The target is a bacterial DUF3870 domain-containing protein.

Target sequence: MEYGKDTIFITGVAKPAKDDPIASIYDVFFISLIVDKNTDRIVNISCNTASNMTGDFIRSLLIDRNMAEDLGAMEGEIRSRFFGLVQKALIVSLKDAYNRYMMVKKNK

Starting binder sequence: SKFRFEPPAGYDSFEDIASAAIIAMFQVIKESGKSKEEKKKAFEEILDIINEALQKKLSNQELMDKFNEAVNKFLNQ

A model of the two together, with the target as the first chain:
Amino acid sequence: MEYGKDTIFITGVAKPAKDDPIASIYDVFFISLIVDKNTDRIVNISCNTASNMTGDFIRSLLIDRNMAEDLGAMEGEIRSRFFGLVQKALIVSLKDAYNRYMMVKKNK
Amino acid sequence: SKFRFEPPAGYDSFEDIASAAIIAMFQVIKESGKSKEEKKKAFEEILDIINEALQKKLSNQELMDKFNEAVNKFLNQ
Repeated sequence: MEYGKDTIFITGVAKPAKDDPIASIYDVFFISLIVDKNTDRIVNISCNTASNMTGDFIRSLLIDRNMAEDLGAMEGEIRSRFFGLVQKALIVSLKDAYNRYMMVKKNK
Repeated sequence: SKFRFEPPAGYDSFEDIASAAIIAMFQVIKESGKSKEEKKKAFEEILDIINEALQKKLSNQELMDKFNEAVNKFLNQ
């Protein structure tokens, strides 16, 4: 492990609705984040179904952003720069990860 | 216990192994026939294991061992 003790691993999940046509393409989309609790900075990112190139691009939009304060800015970057099939799923999963991160911070 | 997590070739870093474990858990949950509440609890346990590994600096093998144990417990309950 190369991460400091102030980092946490969190994930966010997007599941399409049963009647959403995208449900036939994927079951769930998720994003995994390593976040520094002291600075709220996103230290690293991984998500499912991304190729190396797609994963690197998504990482470039979100790395070092403030997980507590920059959700809107991150959503804006995704909407304006990432036109992949899973754009909406990425945004939903990011918001789910945000909610989980905020819950973890409240308990500590 | 018949579940054994096998990360893809080239997945050597903590973040890659943790992400592969999450993917594997989603597959297990999907196929399990367990209740929604059981699936949610199992997913939260995997997140706790990954965070324990991160905070205690467990080896990747220790993480995978704990993950295998948790999944097999879930499947056998």

All structures here were computed, as was every judgment that a mutation strengthened, weakened or preserved binding; nothing was measured.

## Step 1: Positions 14, 26 and 43

The binder mutations F14→M and F26→Y in helix 1, with F43→I in helix 2, lowered computed binding. Neither the starting design nor this variant could be placed reliably on the target, so there were no contacts to explain the drop. The starting design remained the baseline.

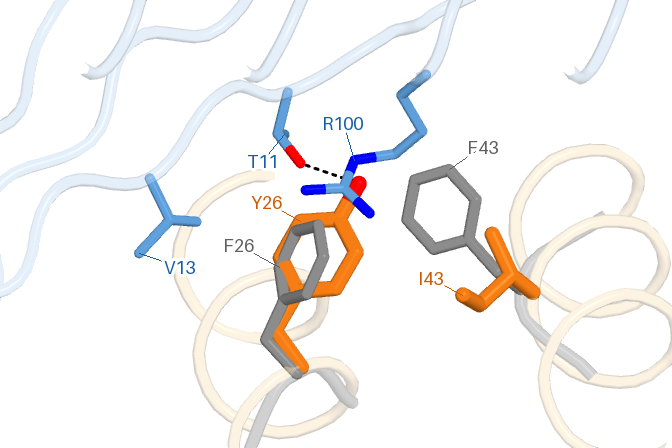
F26→Y and F43→I near target T11, V13 and R100, with the old binder laid onto the new pose; old side chains are gray, new ones orange and target residues blue. Here and below, any dashes link polar atoms that lie close in one sampled model; the text goes by what most predictions agree on, which may be fewer bonds.

## Step 2: Position 23

With I23→S in helix 1, computed binding went up. The binder now had a well-defined position, with S23 against target F30. A branched isoleucine may have kept the helix from settling beside that ring, though without a reliable earlier structure this was only an inference. The variant became the baseline.

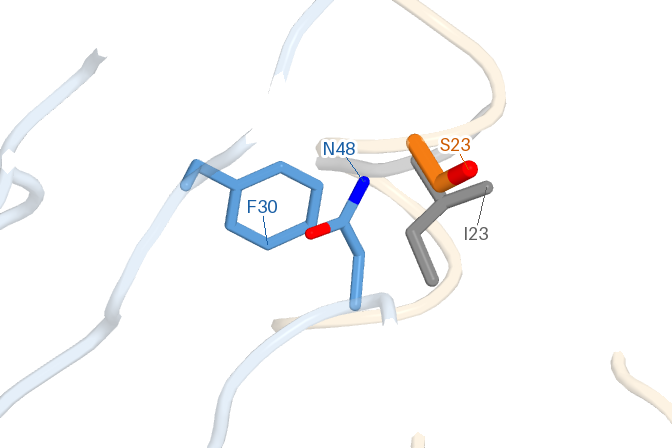
I23→S beside target F30 and N48.

## Step 3: Position 47

L47→Q in helix 2 left computed binding about level. The leucine had rested against target F9, whereas the glutamine hydrogen-bonded to target T11. The new polar contact apparently just paid for the lost hydrophobic one, and the mutation was not kept.

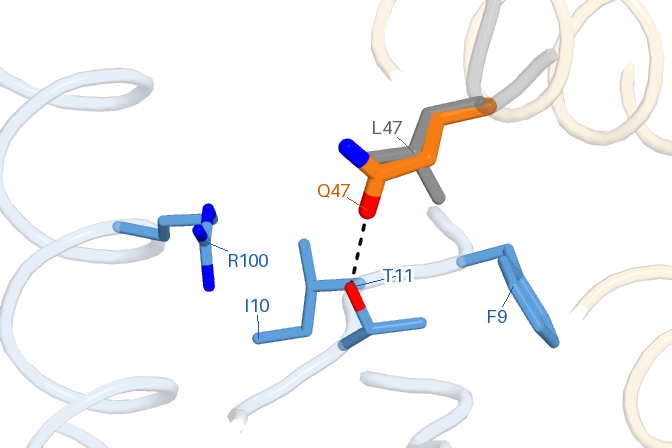
L47→Q among target F9, I10, T11 and R100.

## Step 4: Positions 14, 30 and 47

Combining F14→K, K30→S and L47→K sent computed binding sharply down. In the baseline, binder F14 lay against target Y3 and I34, binder K30 formed a salt bridge with target D27, and binder L47 met target F9. The variant put charges at two hydrophobic positions, removed the bridging lysine, and had no dependable placement. Any of these mutations could have been responsible, and all were discarded.

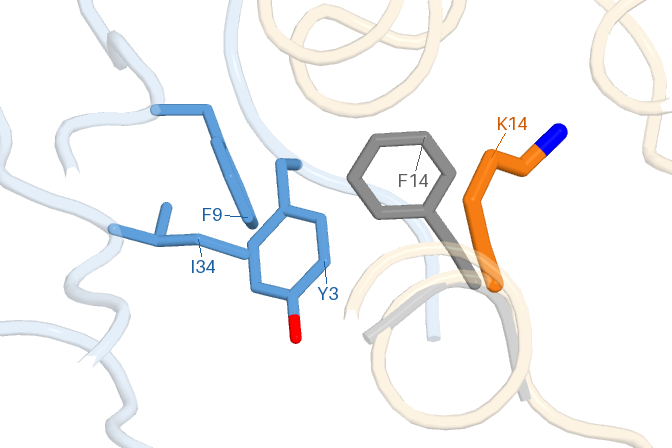
F14→K near target Y3, F9 and I34, with the variant laid onto the earlier design's pose.

## Step 5: Position 68

Computed binding hardly moved with N68→D in helix 3. Neither side chain made a lasting contact with the target, which probably explained why the charge was tolerated. Elsewhere, binder F43 picked up a contact with target V13, to no evident benefit. The baseline was unchanged.

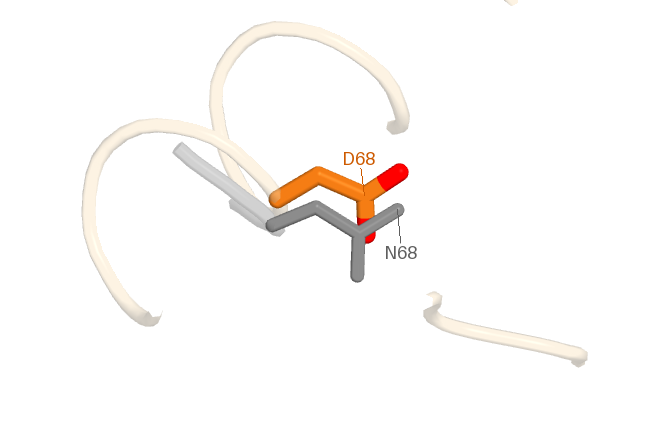
N68→D, with no target residue close enough to be drawn.

## Step 6: Position 54

L54→V in helix 2 caused a large fall in computed binding. The leucine had nestled among target Y3, T7, I8 and F9, and with valine the model could no longer place the binder with confidence. Valine is also hydrophobic, but it is shorter and less favorable in a helix, so it probably could not fill the same space. Leucine stayed.

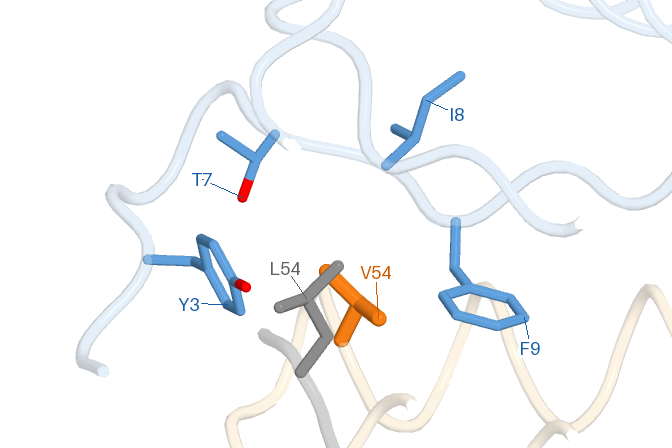
L54→V with target Y3, T7, I8 and F9.

## Step 7: Position 14

On its own, F14→Y brought computed binding far down. The phenylalanine had packed against target Y3 and I34, while the tyrosine variant had no clear binding mode. Since the only addition was a hydroxyl, the site seemed either too tight for it or unable to offer it a hydrogen-bond partner. The baseline kept F14.

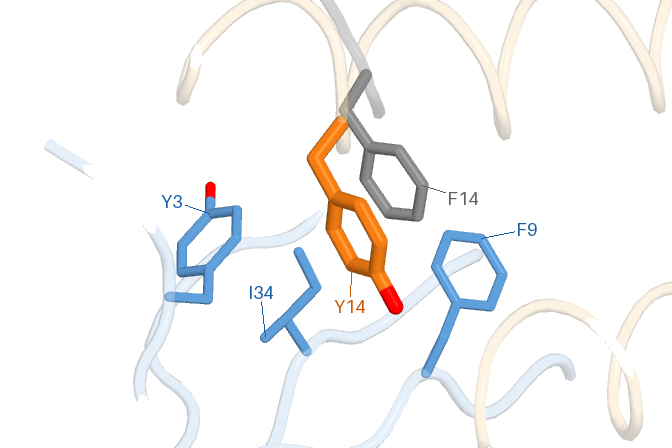
F14→Y beside target Y3, F9 and I34.

## Step 8: Positions 26, 50 and 57

Computed binding dropped steeply with F26→K, I50→V and the loop mutation K57→F. Binder F26 had covered a hydrophobic patch of target V13, V28 and F30, binder I50 had leaned on target F9, and binder K57 had only grazed target E2 and Y3. No reliable complex remained. A lysine on that greasy patch was a plausible cause, but the mutations were not separated, and none was retained.

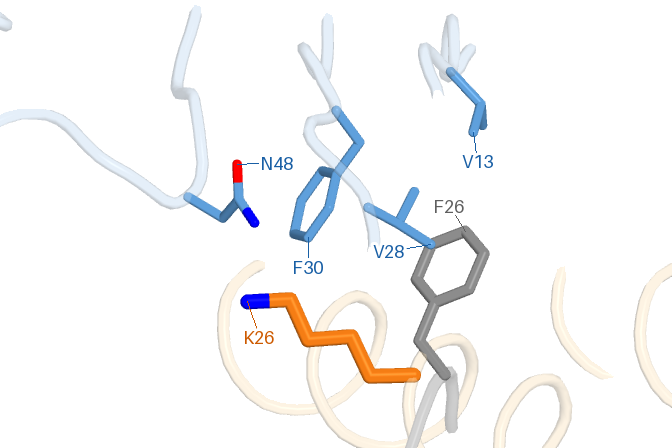
F26→K near target V13, V28, F30 and N48, with the variant laid onto the earlier design's pose.

## Step 9: Position 30

K30→Y, at the end of helix 1, lowered computed binding greatly. The lysine had both lain against target D27 and formed a salt bridge with it; with tyrosine, the binder's position became uncertain. The loss could have reflected the missing charge, the bulk of a rigid ring, or both. Lysine remained in the baseline.

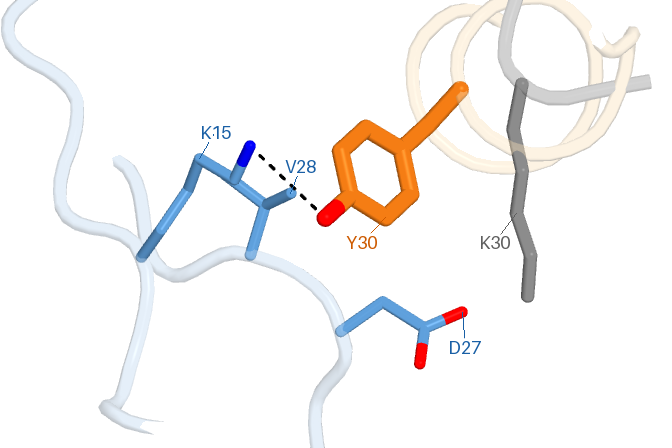
Binder K30→Y near target K15, D27 and V28.

## Step 10: Positions 18, 19 and 44

A18→D, S19→F and E44→Y together took computed binding well below the baseline. Binder A18 had sat against target F9 and binder S19 had hydrogen-bonded to target S46, while binder E44 had no persistent partner. The variant could not be positioned reliably. A carboxylate against an aromatic face or a large ring in place of serine might each have disrupted helix 1's fit. The set was dropped.

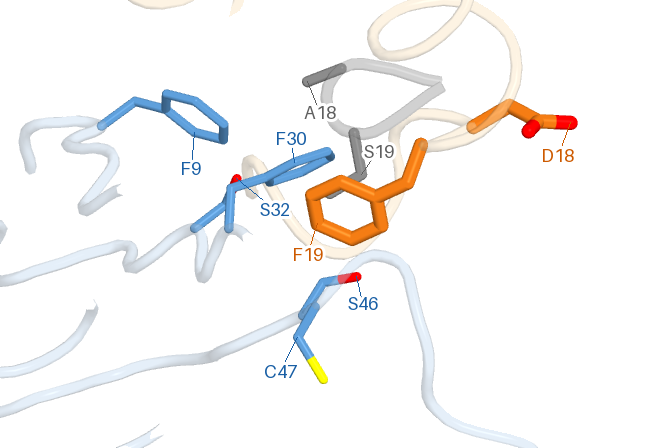
A18→D and S19→F near target F9, F30, S32, S46 and C47, with the variant laid onto the earlier design's pose.

## Step 11: Positions 14, 22 and 43

The combination of F14→Y, I22→V and F43→Y drove computed binding strongly down. Besides altering the ring that met target Y3 and I34, it shortened binder I22, which spanned target F9 and F30, and added a hydroxyl to binder F43, which just brushed target T11. The placement was again uncertain, and the baseline stood. Because F14→Y alone had caused a large loss, little could be learned about the other two.

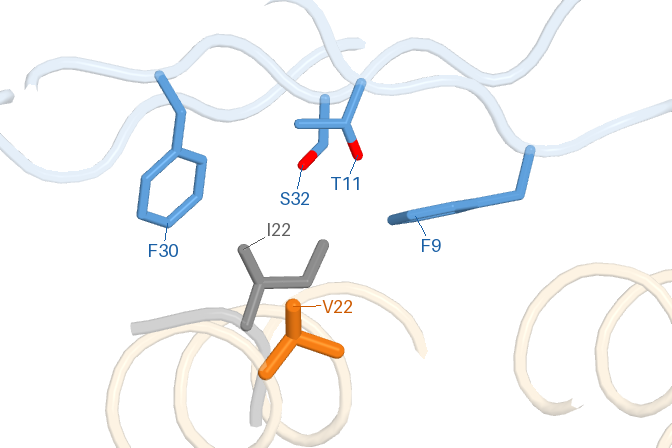
I22→V near target F9, T11, F30 and S32, with the variant laid onto the earlier design's pose.

## Step 12: Positions 15, 43 and 47

E15→R, F43→L and L47→K produced a large decrease in computed binding. Binder E15 had hydrogen-bonded to target Y3 and N44, binder F43 had lightly touched target T11, and binder L47 had packed against target F9. The variant gave no trustworthy complex and was set aside. It shared L47→K with step 4, which cast suspicion on a lysine there without isolating it.

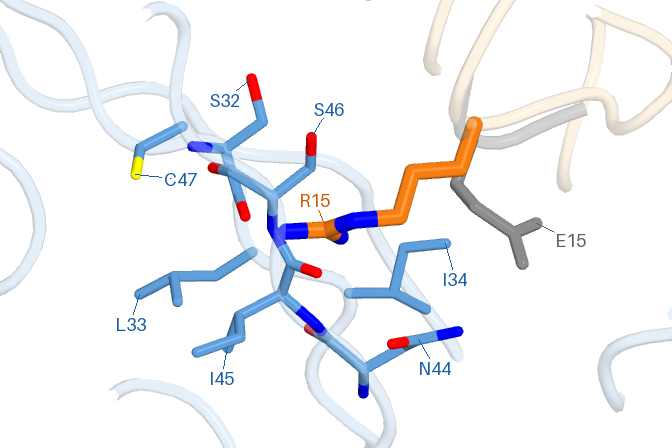
E15→R near target S32, L33, I34, N44, I45, S46 and C47, with the variant laid onto the earlier design's pose.

## Step 13: Position 15

E15→M in helix 1 raised computed binding by a large margin. The glutamate's hydrogen bonds to target Y3 and N44 gave way to extensive packing against target F9, S32, L33, I34, N44, I45 and S46. A flexible, uncharged methionine could presumably settle onto these strands without the cost of stripping water from a carboxylate. This became the new baseline.

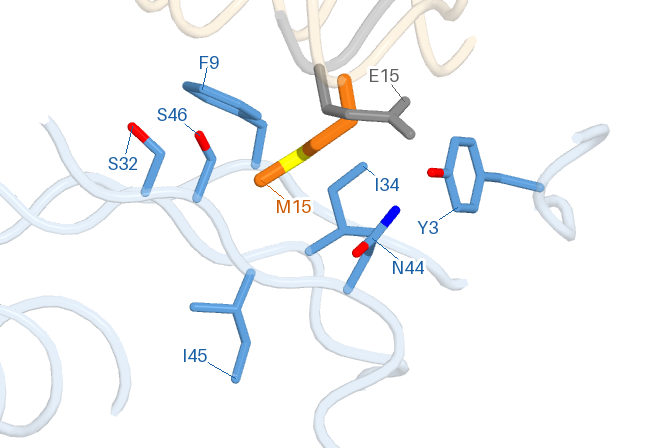
E15→M among target Y3, F9, S32, I34, N44, I45 and S46.

## Step 14: Position 19

S19→V made little difference to computed binding. The serine's hydrogen bond to target S46 was replaced by valine packing against target F30. The two interactions appeared to be of similar worth, and the baseline kept serine.

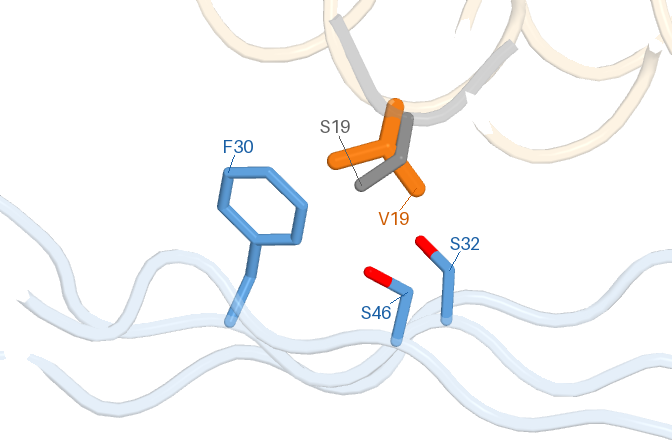
S19→V beside target F30, S32 and S46.

## Step 15: Position 19

With S19→E, computed binding went down. The glutamate lay against target F30 and N48 and lacked the hydrogen bond to target S46. In addition, binder M15 lost touch with target S46, and binder L47 with target F9. Since valine had given up the same hydrogen bond harmlessly, the longer, charged side chain was the likelier problem. It was not adopted.

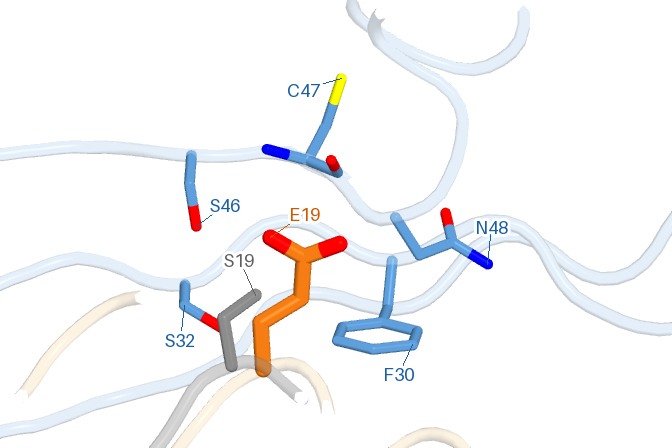
S19→E near target F30, S32, S46, C47 and N48.

## Step 16: Position 47

L47→Q, now in the M15 background, reduced computed binding. The glutamine hydrogen-bonded to target T11, including its backbone, but gave up leucine's packing against target F9. Much the same trade had been neutral in step 3, and the contacts did not explain the difference. The baseline held.

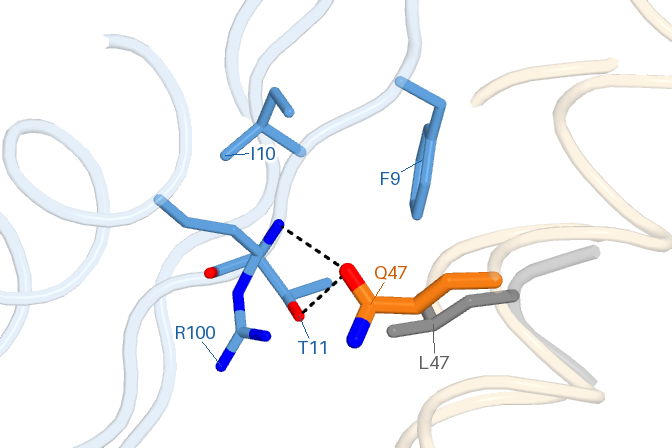
L47→Q with target F9, I10, T11 and R100.

## Step 17: Positions 19, 27 and 47

Together, S19→V, Q27→R and L47→Q left computed binding essentially unchanged. Binder V19 again traded the hydrogen bond to target S46 for contact with target F30, and binder position 27 stayed clear of the target. This time binder Q47 kept the packing against target F9 while hydrogen-bonding to target T11, which may have helped avoid a loss. Nothing was carried forward.

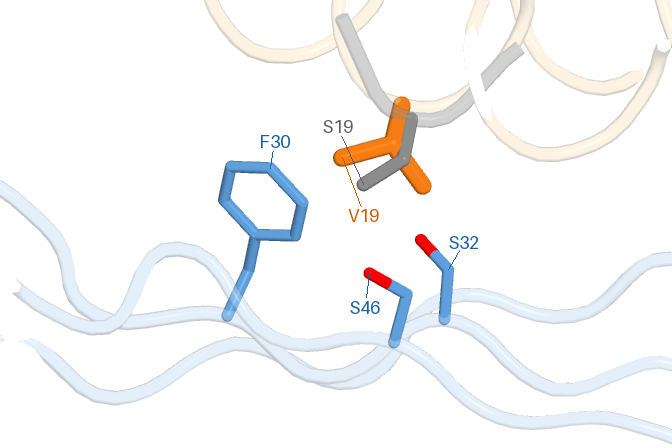
S19→V next to target F30, S32 and S46.

## Step 18: Positions 19, 42 and 47

Computed binding rose with S19→V, A42→L and L47→Q. Binder V19 packed against target F30 and S46 in place of serine's hydrogen bond, and binder Q47 again combined contact with target F9 and a hydrogen bond to target T11. Position 42 in helix 2 had no stable target contact before or after. Binder F43 gained contacts with target V13 and R100, while binder K30 lost its salt bridge to target D27 and binder L54 lost contact with target F9.

The leucine at 42 may have shifted how the helices sat, but it was never tested alone, so the gain belonged to the combination. All three mutations were kept.

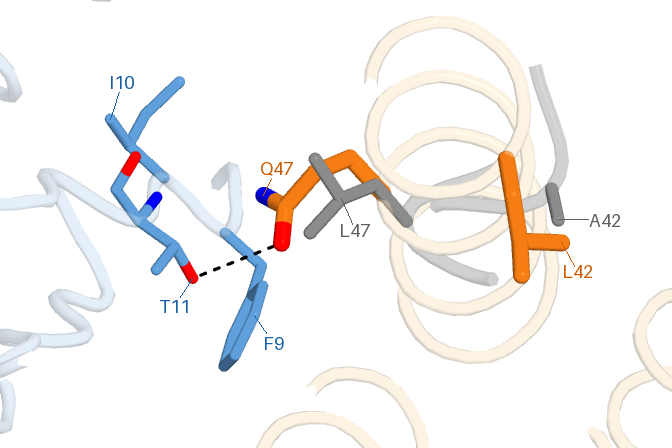
L47→Q and A42→L, with target F9, I10 and T11.

## What the target wants

The design from step 18 was the best overall. It carried E15→M, S19→V, I23→S, A42→L and L47→Q, and had a confidently modelled interface and far better predicted binding than the start.

Final binder sequence: SKFRFEPPAGYDSFMDIAVAAISAMFQVIKESGKSKEEKKKLFEEIQDIINEALQKKLSNQELMDKFNEAVNKFLNQ

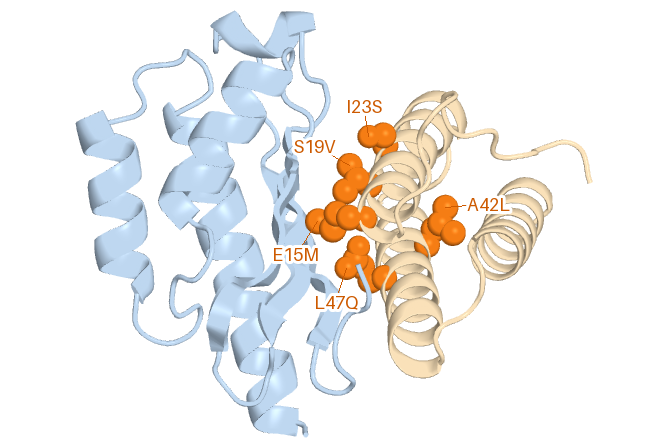
The final complex, with the target in pale blue, the binder in pale orange and the side chains that differ from the start as orange spheres.

The predictions favored a largely hydrophobic face on binder helices 1 and 2, laid over the target's strands. Target F9 was its center, met by binder M15, A18, I22, Q47, I50 and N51, while target F30 was covered by binder V19, I22, S23 and F26. The clearest preferences were for a flexible nonpolar methionine at binder position 15, a small serine at 23, phenylalanine at 14 against target Y3 and I34, and leucine at 54 against target Y3, T7 and I8. Binder F26 and F43 supplied aromatic packing around target V13, though neither was mutated alone.

Polar contacts completed the modelled interface: binder Q47 with target T11, binder N51 and Q55 with the backbones of target F9 and T7, and binder K57 with target E2. Glutamine at 47 helped at most in combination, in a design where it also packed against target F9. Position 19 accepted small, uncharged serine or valine. Lysine was favored over tyrosine at binder position 30, although its salt bridge to target D27 did not persist.

The predictions argued against tyrosine at binder positions 14 and 30, a shorter side chain at 54, and glutamate at 15 or 19. Charges at 14, 18, 26 and 47 also looked risky, but that evidence came only from combined mutations.